A phenylalanine in a loop between two helices marks the site on this target, a helix-turn-helix transcriptional regulator from Bacillaceae. The binder is a nanobody. Every structure and outcome here reflects how a prediction sees the interface, and none comes from an experiment.

Target sequence: MTNETFKLIRLYTGLSQQGFAEKINVGKATVSMIEGGKRPITDNVKSKLASHFDLTDDFFVYLEKMKSISHINNTIK

Starting nanobody: QVQLQESGGGLVQAGGSLRLSCAASGSILSLRAMGWYRQAPGKEREFVAGINSGGSTKYADSVKGRFTISRDNAKNTVYLQMNSLKPEDTAVYYCAVADIPFFGLKVDREENYGYWGQGTQVTVSS

The two are predicted to dock like this:
Amino acid sequence: MTNETFKLIRLYTGLSQQGFAEKINVGKATVSMIEGGKRPITDNVKSKLASHFDLTDDFFVYLEKMKSISHINNTIK
Amino acid sequence: QVQLQESGGGLVQAGGSLRLSCAASGSILSLRAMGWYRQAPGKEREFVAGINSGGSTKYADSVKGRFTISRDNAKNTVYLQMNSLKPEDTAVYYCAVADIPFFGLKVDREENYGYWGQGTQVTVSS
């Protein structure tokens, strides 16, 4: 999972960085640093994502489709 | 802002069937995961069945093959068809709706449900 995909997940939930941090039980600084490219997505963060989200192949296929037609692109950090 | 009303509980003999209904009101219901939980006396509340916005389902192992969750988005209603009922299925059954309207939420994660009904009693006699 890339840091860009992490941000896309949050954006599609409709949650702020703070709201997303609260939902997956991480610090807001962790979310902001991952999305800013300043911190990698650790196995601990991946585990916390997987505890709340069904991260299947179909889920990522959907994200790729929405990314290709969205105003949100890889240059927005 | 999401309101839930369960119905269809009652007393049934072992081997019988019941259909629970849960009418929901609120915004963006077609995008929300819905589920059923149950709590027997002296036990923790446990996951029974869940269904996401795309119709994908998950079941607790103890009910797999006997229970079927479905949803009718036109009526904003989720159903639990319970067949081959056993005395151990005796519990209060709760309808639940996801806290956010997102298709990718795990339907068997209790923390993903922010709205809960009052519960309906199901009693299965031997």

Numbering runs sequentially along each chain, without an antibody scheme, and every residue numbered 99 or above belongs to the nanobody.

That phenylalanine is target Phe53, and the starting nanobody meets it with CDR3 residues Phe102, Leu105 and Lys106. On one side, Ile100 rests against target Thr13, Leu15 and Lys23, and Asp99 forms a salt bridge with that lysine. On the other, Phe103 reaches target Phe59 and Tyr62. Each design below is made from the best one so far, the working design, and compared with it.

The first design is Gly104Trp. The glycine's only contact is a backbone-to-backbone hydrogen bond with target Asp54. The edit is predicted to stabilize the complex and is carried forward. Tryptophan keeps the bond and lies against target Phe59 and Tyr62, taking over from Phe103. Its broad ring probably covers this aromatic patch more effectively.

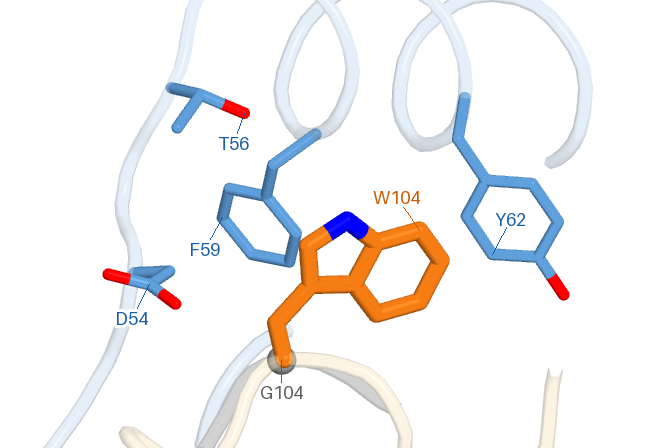
Gly104Trp, with the old side chain in gray, the new one in orange, and target Asp54, Thr56, Phe59 and Tyr62 in blue. In every panel, a dashed line is a polar contact in that particular model; the text goes by what most predictions agree on, which may be fewer bonds.

Next come Ile28Asn, in the nanobody's CDR1, and Lys106Arg. Ile28 has no consistent contact with the target, while Lys106 hydrogen bonds to the backbone at target Ala50 and His52 and lies along His52, Phe53 and Asp54. The ranking is essentially unchanged, so neither edit is kept. Asn28 also finds no partner. Arginine preserves the lysine's contacts and adds target Ser51, while Ile100 loses target Lys23. The two long, positive side chains appear roughly interchangeable.

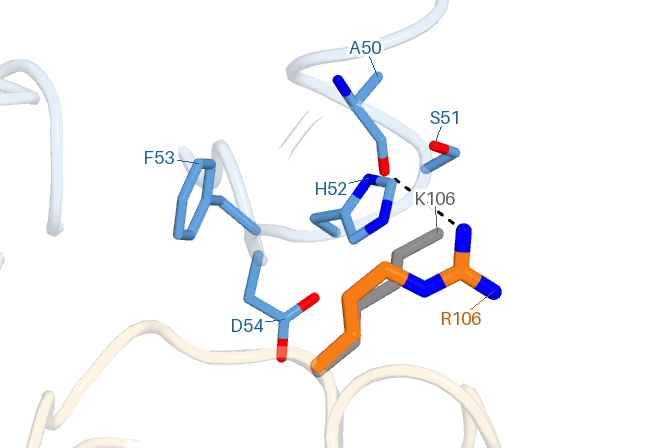
Lys106Arg beside target Ala50, Ser51, His52, Phe53 and Asp54.

Trp104Lys replaces the ring that covers target Phe59 and Tyr62. This design ranks worse, and tryptophan stays. Lysine gains a salt bridge with target Asp58 and a hydrogen bond to Thr56, and it still touches Phe59, but it leaves Tyr62. Polar bonds must compete with water, so they probably fail to repay the lost aromatic packing.

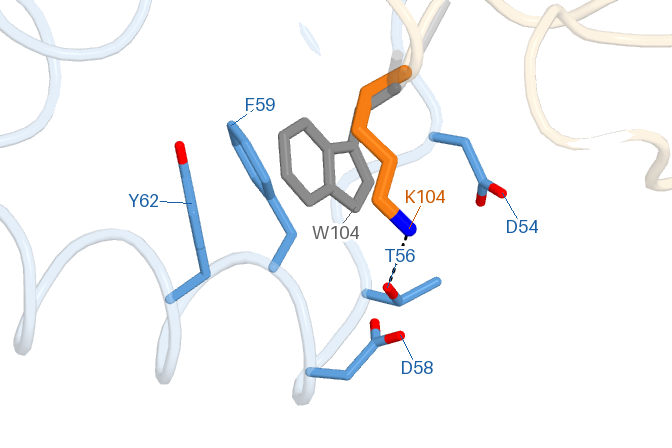
Trp104Lys among target Asp54, Thr56, Asp58, Phe59 and Tyr62.

Ile100Phe is paired with Lys106Arg. The isoleucine sits against target Thr13, Leu15 and Lys23, and the lysine follows the stretch from target Ala50 to Asp54. The calculation strongly disfavors the pair, which is dropped. The nanobody can no longer be placed reliably, so there are no new contacts to read. Since Arg106 was tolerated earlier, suspicion falls on the bulky ring at 100.

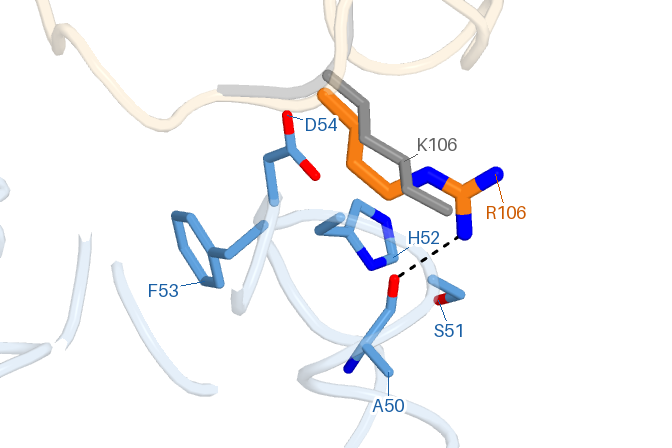
Lys106Arg with the target segment from Ala50 to Asp54.

Another design combines Arg32Lys with Trp104Gly. Nanobody Arg32, in CDR1, has no regular partner on the target, whereas Trp104 covers target Phe59 and Tyr62. The modelled interaction gets much weaker, and the working design stands. Lys32 makes no lasting contact, Gly104 keeps the backbone bond, and Phe103 returns to the aromatic patch. Losing tryptophan is the likely cause, given the first design, though the CDR1 edit may add to the cost.

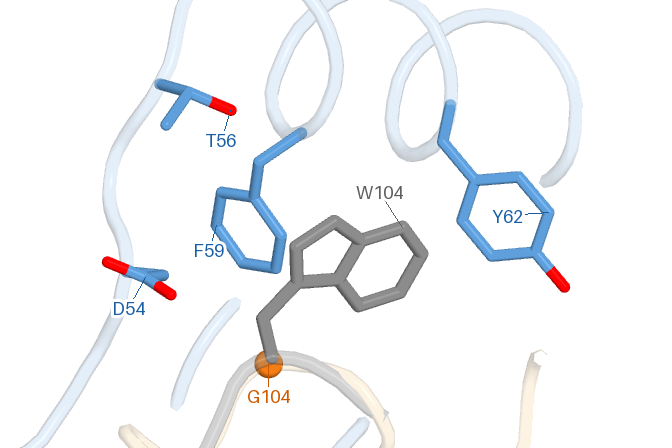
Trp104Gly near target Asp54, Thr56, Phe59 and Tyr62.

Phe102Ser and Asn112His arrive together. Phe102 nestles against target Tyr12, Thr13 and Phe53, and Asn112 hydrogen bonds to target Lys23 and the backbone of His52. The design ranks far worse and is discarded. The prediction settles on no dependable arrangement of the chains. A small polar serine would plausibly leave a hydrophobic space empty, but histidine could also disrupt the asparagine's bonds.

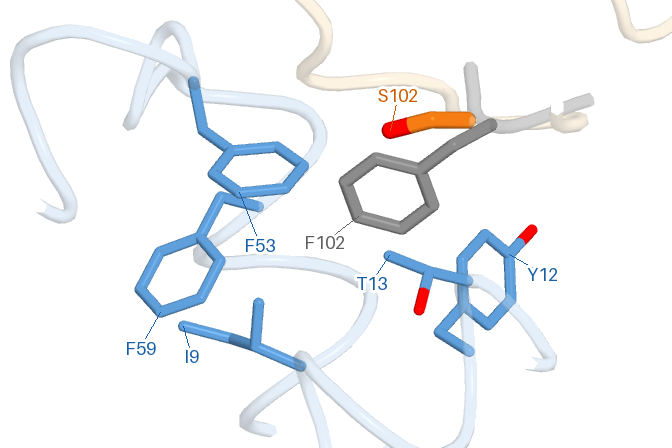
Phe102Ser with target Ile9, Tyr12, Thr13, Phe53 and Phe59.

Ile100Thr alone changes the side chain touching target Thr13, Leu15 and Lys23. It is predicted to destabilize the complex severely, so isoleucine remains. The nanobody's position again becomes uncertain. Threonine branches at the same carbon as isoleucine but is shorter and carries a hydroxyl, which suggests that this spot needs nonpolar bulk.

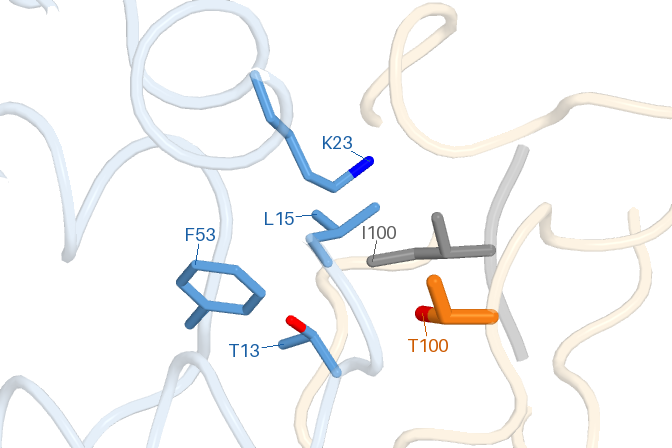
Ile100Thr beside target Thr13, Leu15, Lys23 and Phe53.

Phe102Leu and Lys106Tyr alter two neighbors of target Phe53. The phenylalanine also meets target Tyr12 and Thr13, and the lysine bonds to the backbone at target Ala50 and His52. The pair is heavily disfavored and is not kept. No trustworthy complex emerges to show why. Leucine may fit poorly, a rigid tyrosine may be unable to follow the lysine's path, or both.

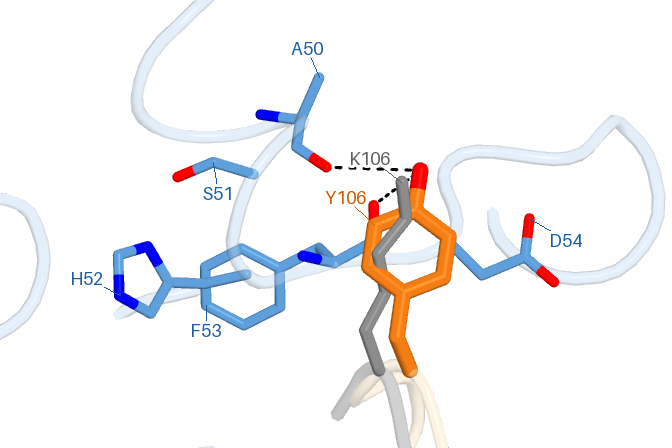
Lys106Tyr alongside target Ala50, Ser51, His52, Phe53 and Asp54.

Leu105Tyr enlarges a residue whose only partner is target Phe53. The modelled interface deteriorates sharply, and the working design keeps leucine. Tyrosine still touches Phe53 and hydrogen bonds to target Lys23. That lysine also gains a bond to the backbone of Glu111, but loses Ile100 and Asn112. The exchange may be costly in this setting, although the contacts alone do not explain so large a drop.

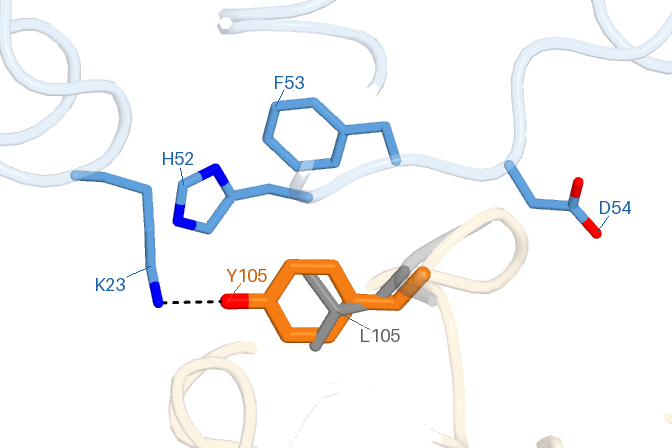
Leu105Tyr near target Lys23, His52, Phe53 and Asp54.

Ile100Leu moves a methyl branch in the side chain facing target Thr13, Leu15 and Lys23. The design ranks much worse and is set aside. Leucine holds on to Thr13 and Leu15 but loses Lys23. The two isomers are similarly hydrophobic, so shape seems to matter here as well.

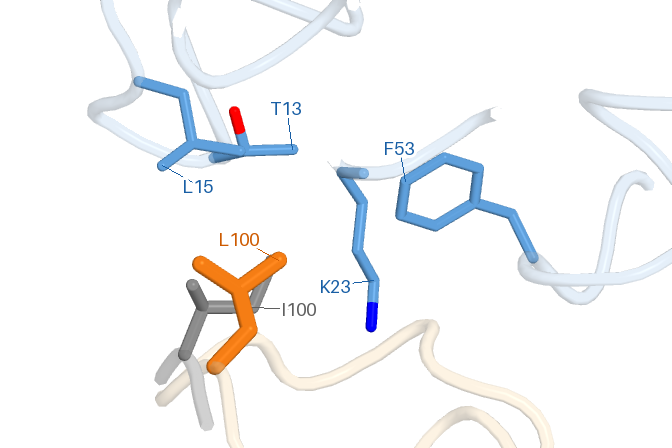
Ile100Leu with target Thr13, Leu15, Lys23 and Phe53.

Lys106Arg now comes with Arg109Asn. Lys106 runs along target His52, Phe53 and Asp54, and Arg109 leans on target Ser51. The modelled interaction gets stronger, and both edits enter the working design. Arg106 keeps the lysine's hydrogen bonds and extends to Ser51, Asn109 hydrogen bonds to that serine's backbone, and Glu111 gains a bond to target Asn25. Arg106 brought no evident gain earlier, so the benefit probably comes from Asn109 or from the combination.

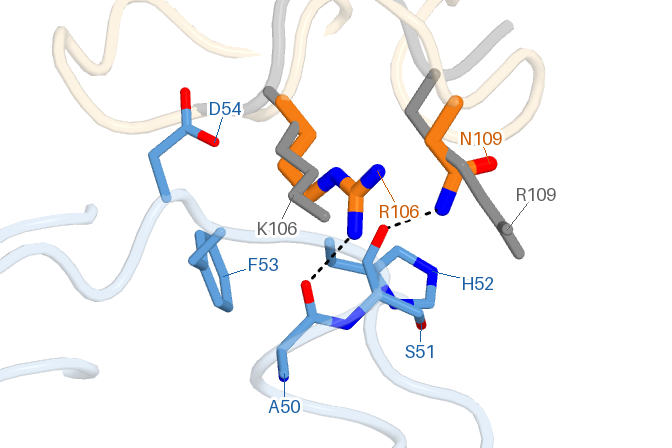
Lys106Arg and Arg109Asn along target residues Ala50 to Asp54.

The next design joins Leu105Tyr to Glu111Ser. Leu105 touches target Phe53, and Glu111 hydrogen bonds to target Asn25 and His52. The pair is predicted to destabilize the complex greatly, and neither edit is retained. Tyr105 and the backbone of residue 111 again bond to target Lys23, which parts from Ile100 and Asn112. Serine keeps His52 but loses Asn25, so it apparently does little to offset the rearrangement.

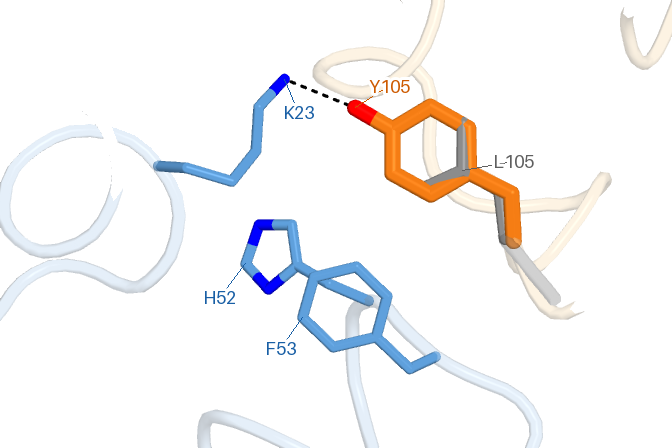
Leu105Tyr beside target Lys23, His52 and Phe53.

Ile100Leu and Leu105Phe change the residue against target Thr13, Leu15 and Lys23 and the one against target Phe53. The modelled interface deteriorates markedly, leaving the working design as it is. Leu100 retains only Leu15, while Phe105 touches both Phe53 and Lys23. Elsewhere, Trp104 gains target Asp58 and Arg106 loses target Ser51. Ile100Leu was already costly alone, so this says little about phenylalanine at 105.

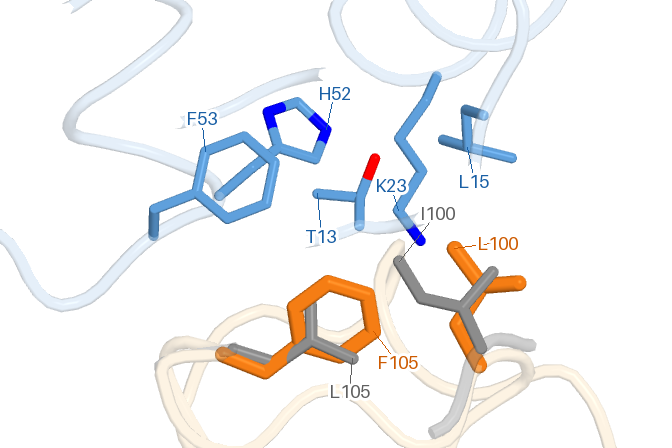
Leu105Phe and Ile100Leu among target Thr13, Leu15, Lys23, His52 and Phe53.

Phe102Ile and Phe103Gln replace adjacent rings. Phe102 contacts target Tyr12, Thr13, Phe53 and Phe59, while Phe103 by now has no stable partner. The calculation favors this design, and both edits are carried forward. Ile102 keeps those contacts except Phe59. The backbones of Gln103 and Trp104 now hydrogen bond to Tyr12, and Trp104 also settles against Tyr12 and target Asp54. Less bulky side chains may let the loop sit closer, though the two edits cannot be judged separately.

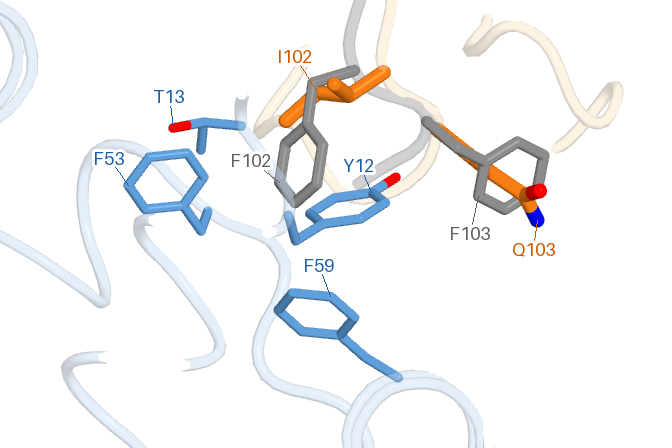
Phe102Ile and Phe103Gln with target Tyr12, Thr13, Phe53 and Phe59.

Trp104Val is combined with Arg106His. The tryptophan now spans target Tyr12, Asp54, Asp58, Phe59 and Tyr62, and the arginine tracks target Ala50 to Asp54. This design ranks far worse and is dropped. Its predicted placement is too uncertain to interpret, but both replacements are shorter and probably cannot cover the same surface.

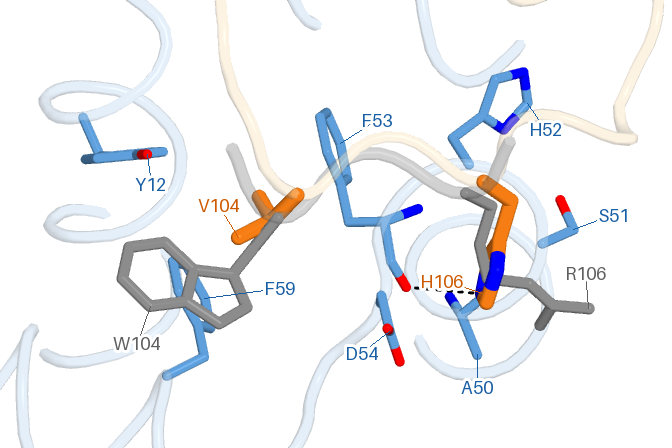
Arg106His and Trp104Val near target Tyr12, Ala50 to Asp54, and Phe59.

Ile102Leu swaps isomers at the position touching target Tyr12, Thr13 and Phe53. The modelled interaction becomes far weaker, so isoleucine stays. Leucine loses Phe53, while Ile100 slips off Thr13 and Asn112 stops resting against target His52. Both phenylalanine and isoleucine reach Phe53 from here, which suggests that bridging it to Tyr12 and Thr13 is this position's job.

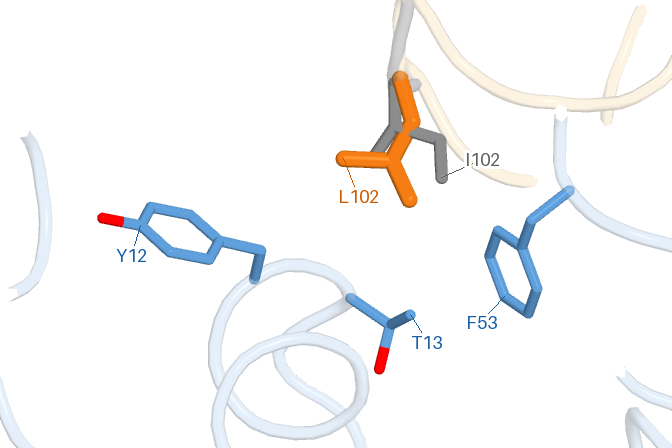
Ile102Leu beside target Tyr12, Thr13 and Phe53.

Gln103Glu is paired with Leu105Tyr. Gln103 bonds through its backbone to target Tyr12, and Leu105 touches target Phe53. The modelled interface improves, and both edits are kept. Glu103 preserves the backbone bond. Tyr105 stays on Phe53 and bonds to target Lys23, which again exchanges Ile100 and Asn112 for the backbone of Glu111. The same exchange accompanied large losses earlier, so the contacts do not explain the reversal. The new charge at 103, or the loop as reshaped around Ile102, may make the difference.

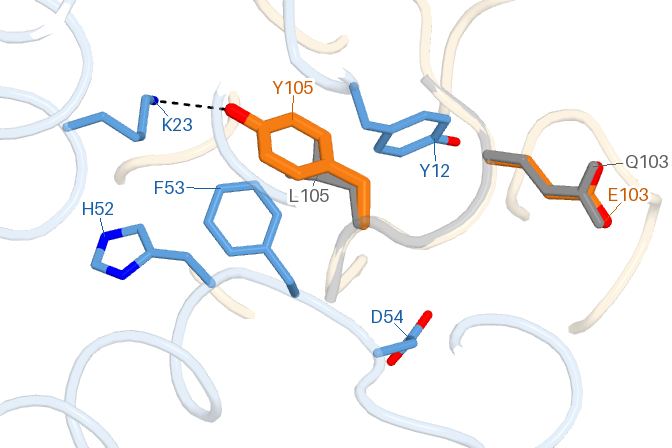
Leu105Tyr and Gln103Glu with target Tyr12, Lys23, His52, Phe53 and Asp54.

That design is the best overall. It carries Phe102Ile, Phe103Glu, Gly104Trp, Leu105Tyr, Lys106Arg and Arg109Asn, ranks far better than the starting nanobody, and has a confidently predicted interface.

Final nanobody: QVQLQESGGGLVQAGGSLRLSCAASGSILSLRAMGWYRQAPGKEREFVAGINSGGSTKYADSVKGRFTISRDNAKNTVYLQMNSLKPEDTAVYYCAVADIPIEWYRVDNEENYGYWGQGTQVTVSS

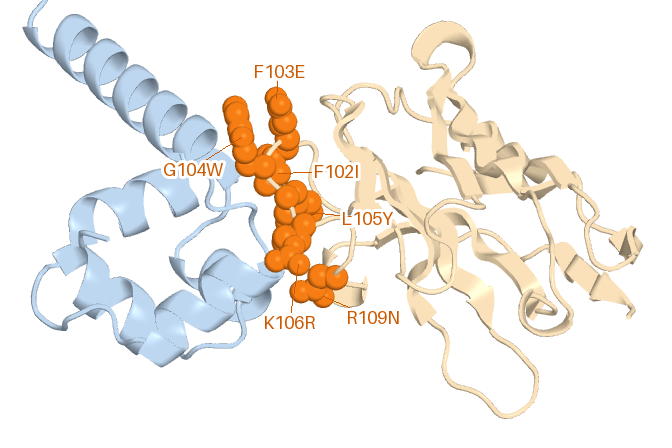
The whole final complex, with the target in pale blue, the nanobody in pale orange, and side chains that differ from the start as orange spheres.

For this target, the predictions favor a CDR3 that pairs its backbone with target His52 and Asp54 and sets well-shaped hydrophobic side chains around Phe53. They prefer isoleucine at 100 against target Thr13, isoleucine at 102 bridging target Tyr12, Thr13 and Phe53, and tryptophan at 104 over target Phe59 and Tyr62. Position 106 suits a long, positive side chain, which in the final design reaches the backbone of target Ala50 and forms a salt bridge with Asp54.

Around that core, the favored design uses polar partners: Asp99 for target Lys23, Asn109 for the backbone of target Ser51, Glu111 for target Asn25 and His52, and Asn112 for the His52 backbone. Position 103 can be polar or acidic in the final loop. Tyrosine at 105 is favored only alongside Ile102 and Glu103, so treat those as a set. The predictions argue against leucine at 100 or 102, a polar or aromatic residue at 100, and giving up the large ring at 104, even in exchange for a salt bridge.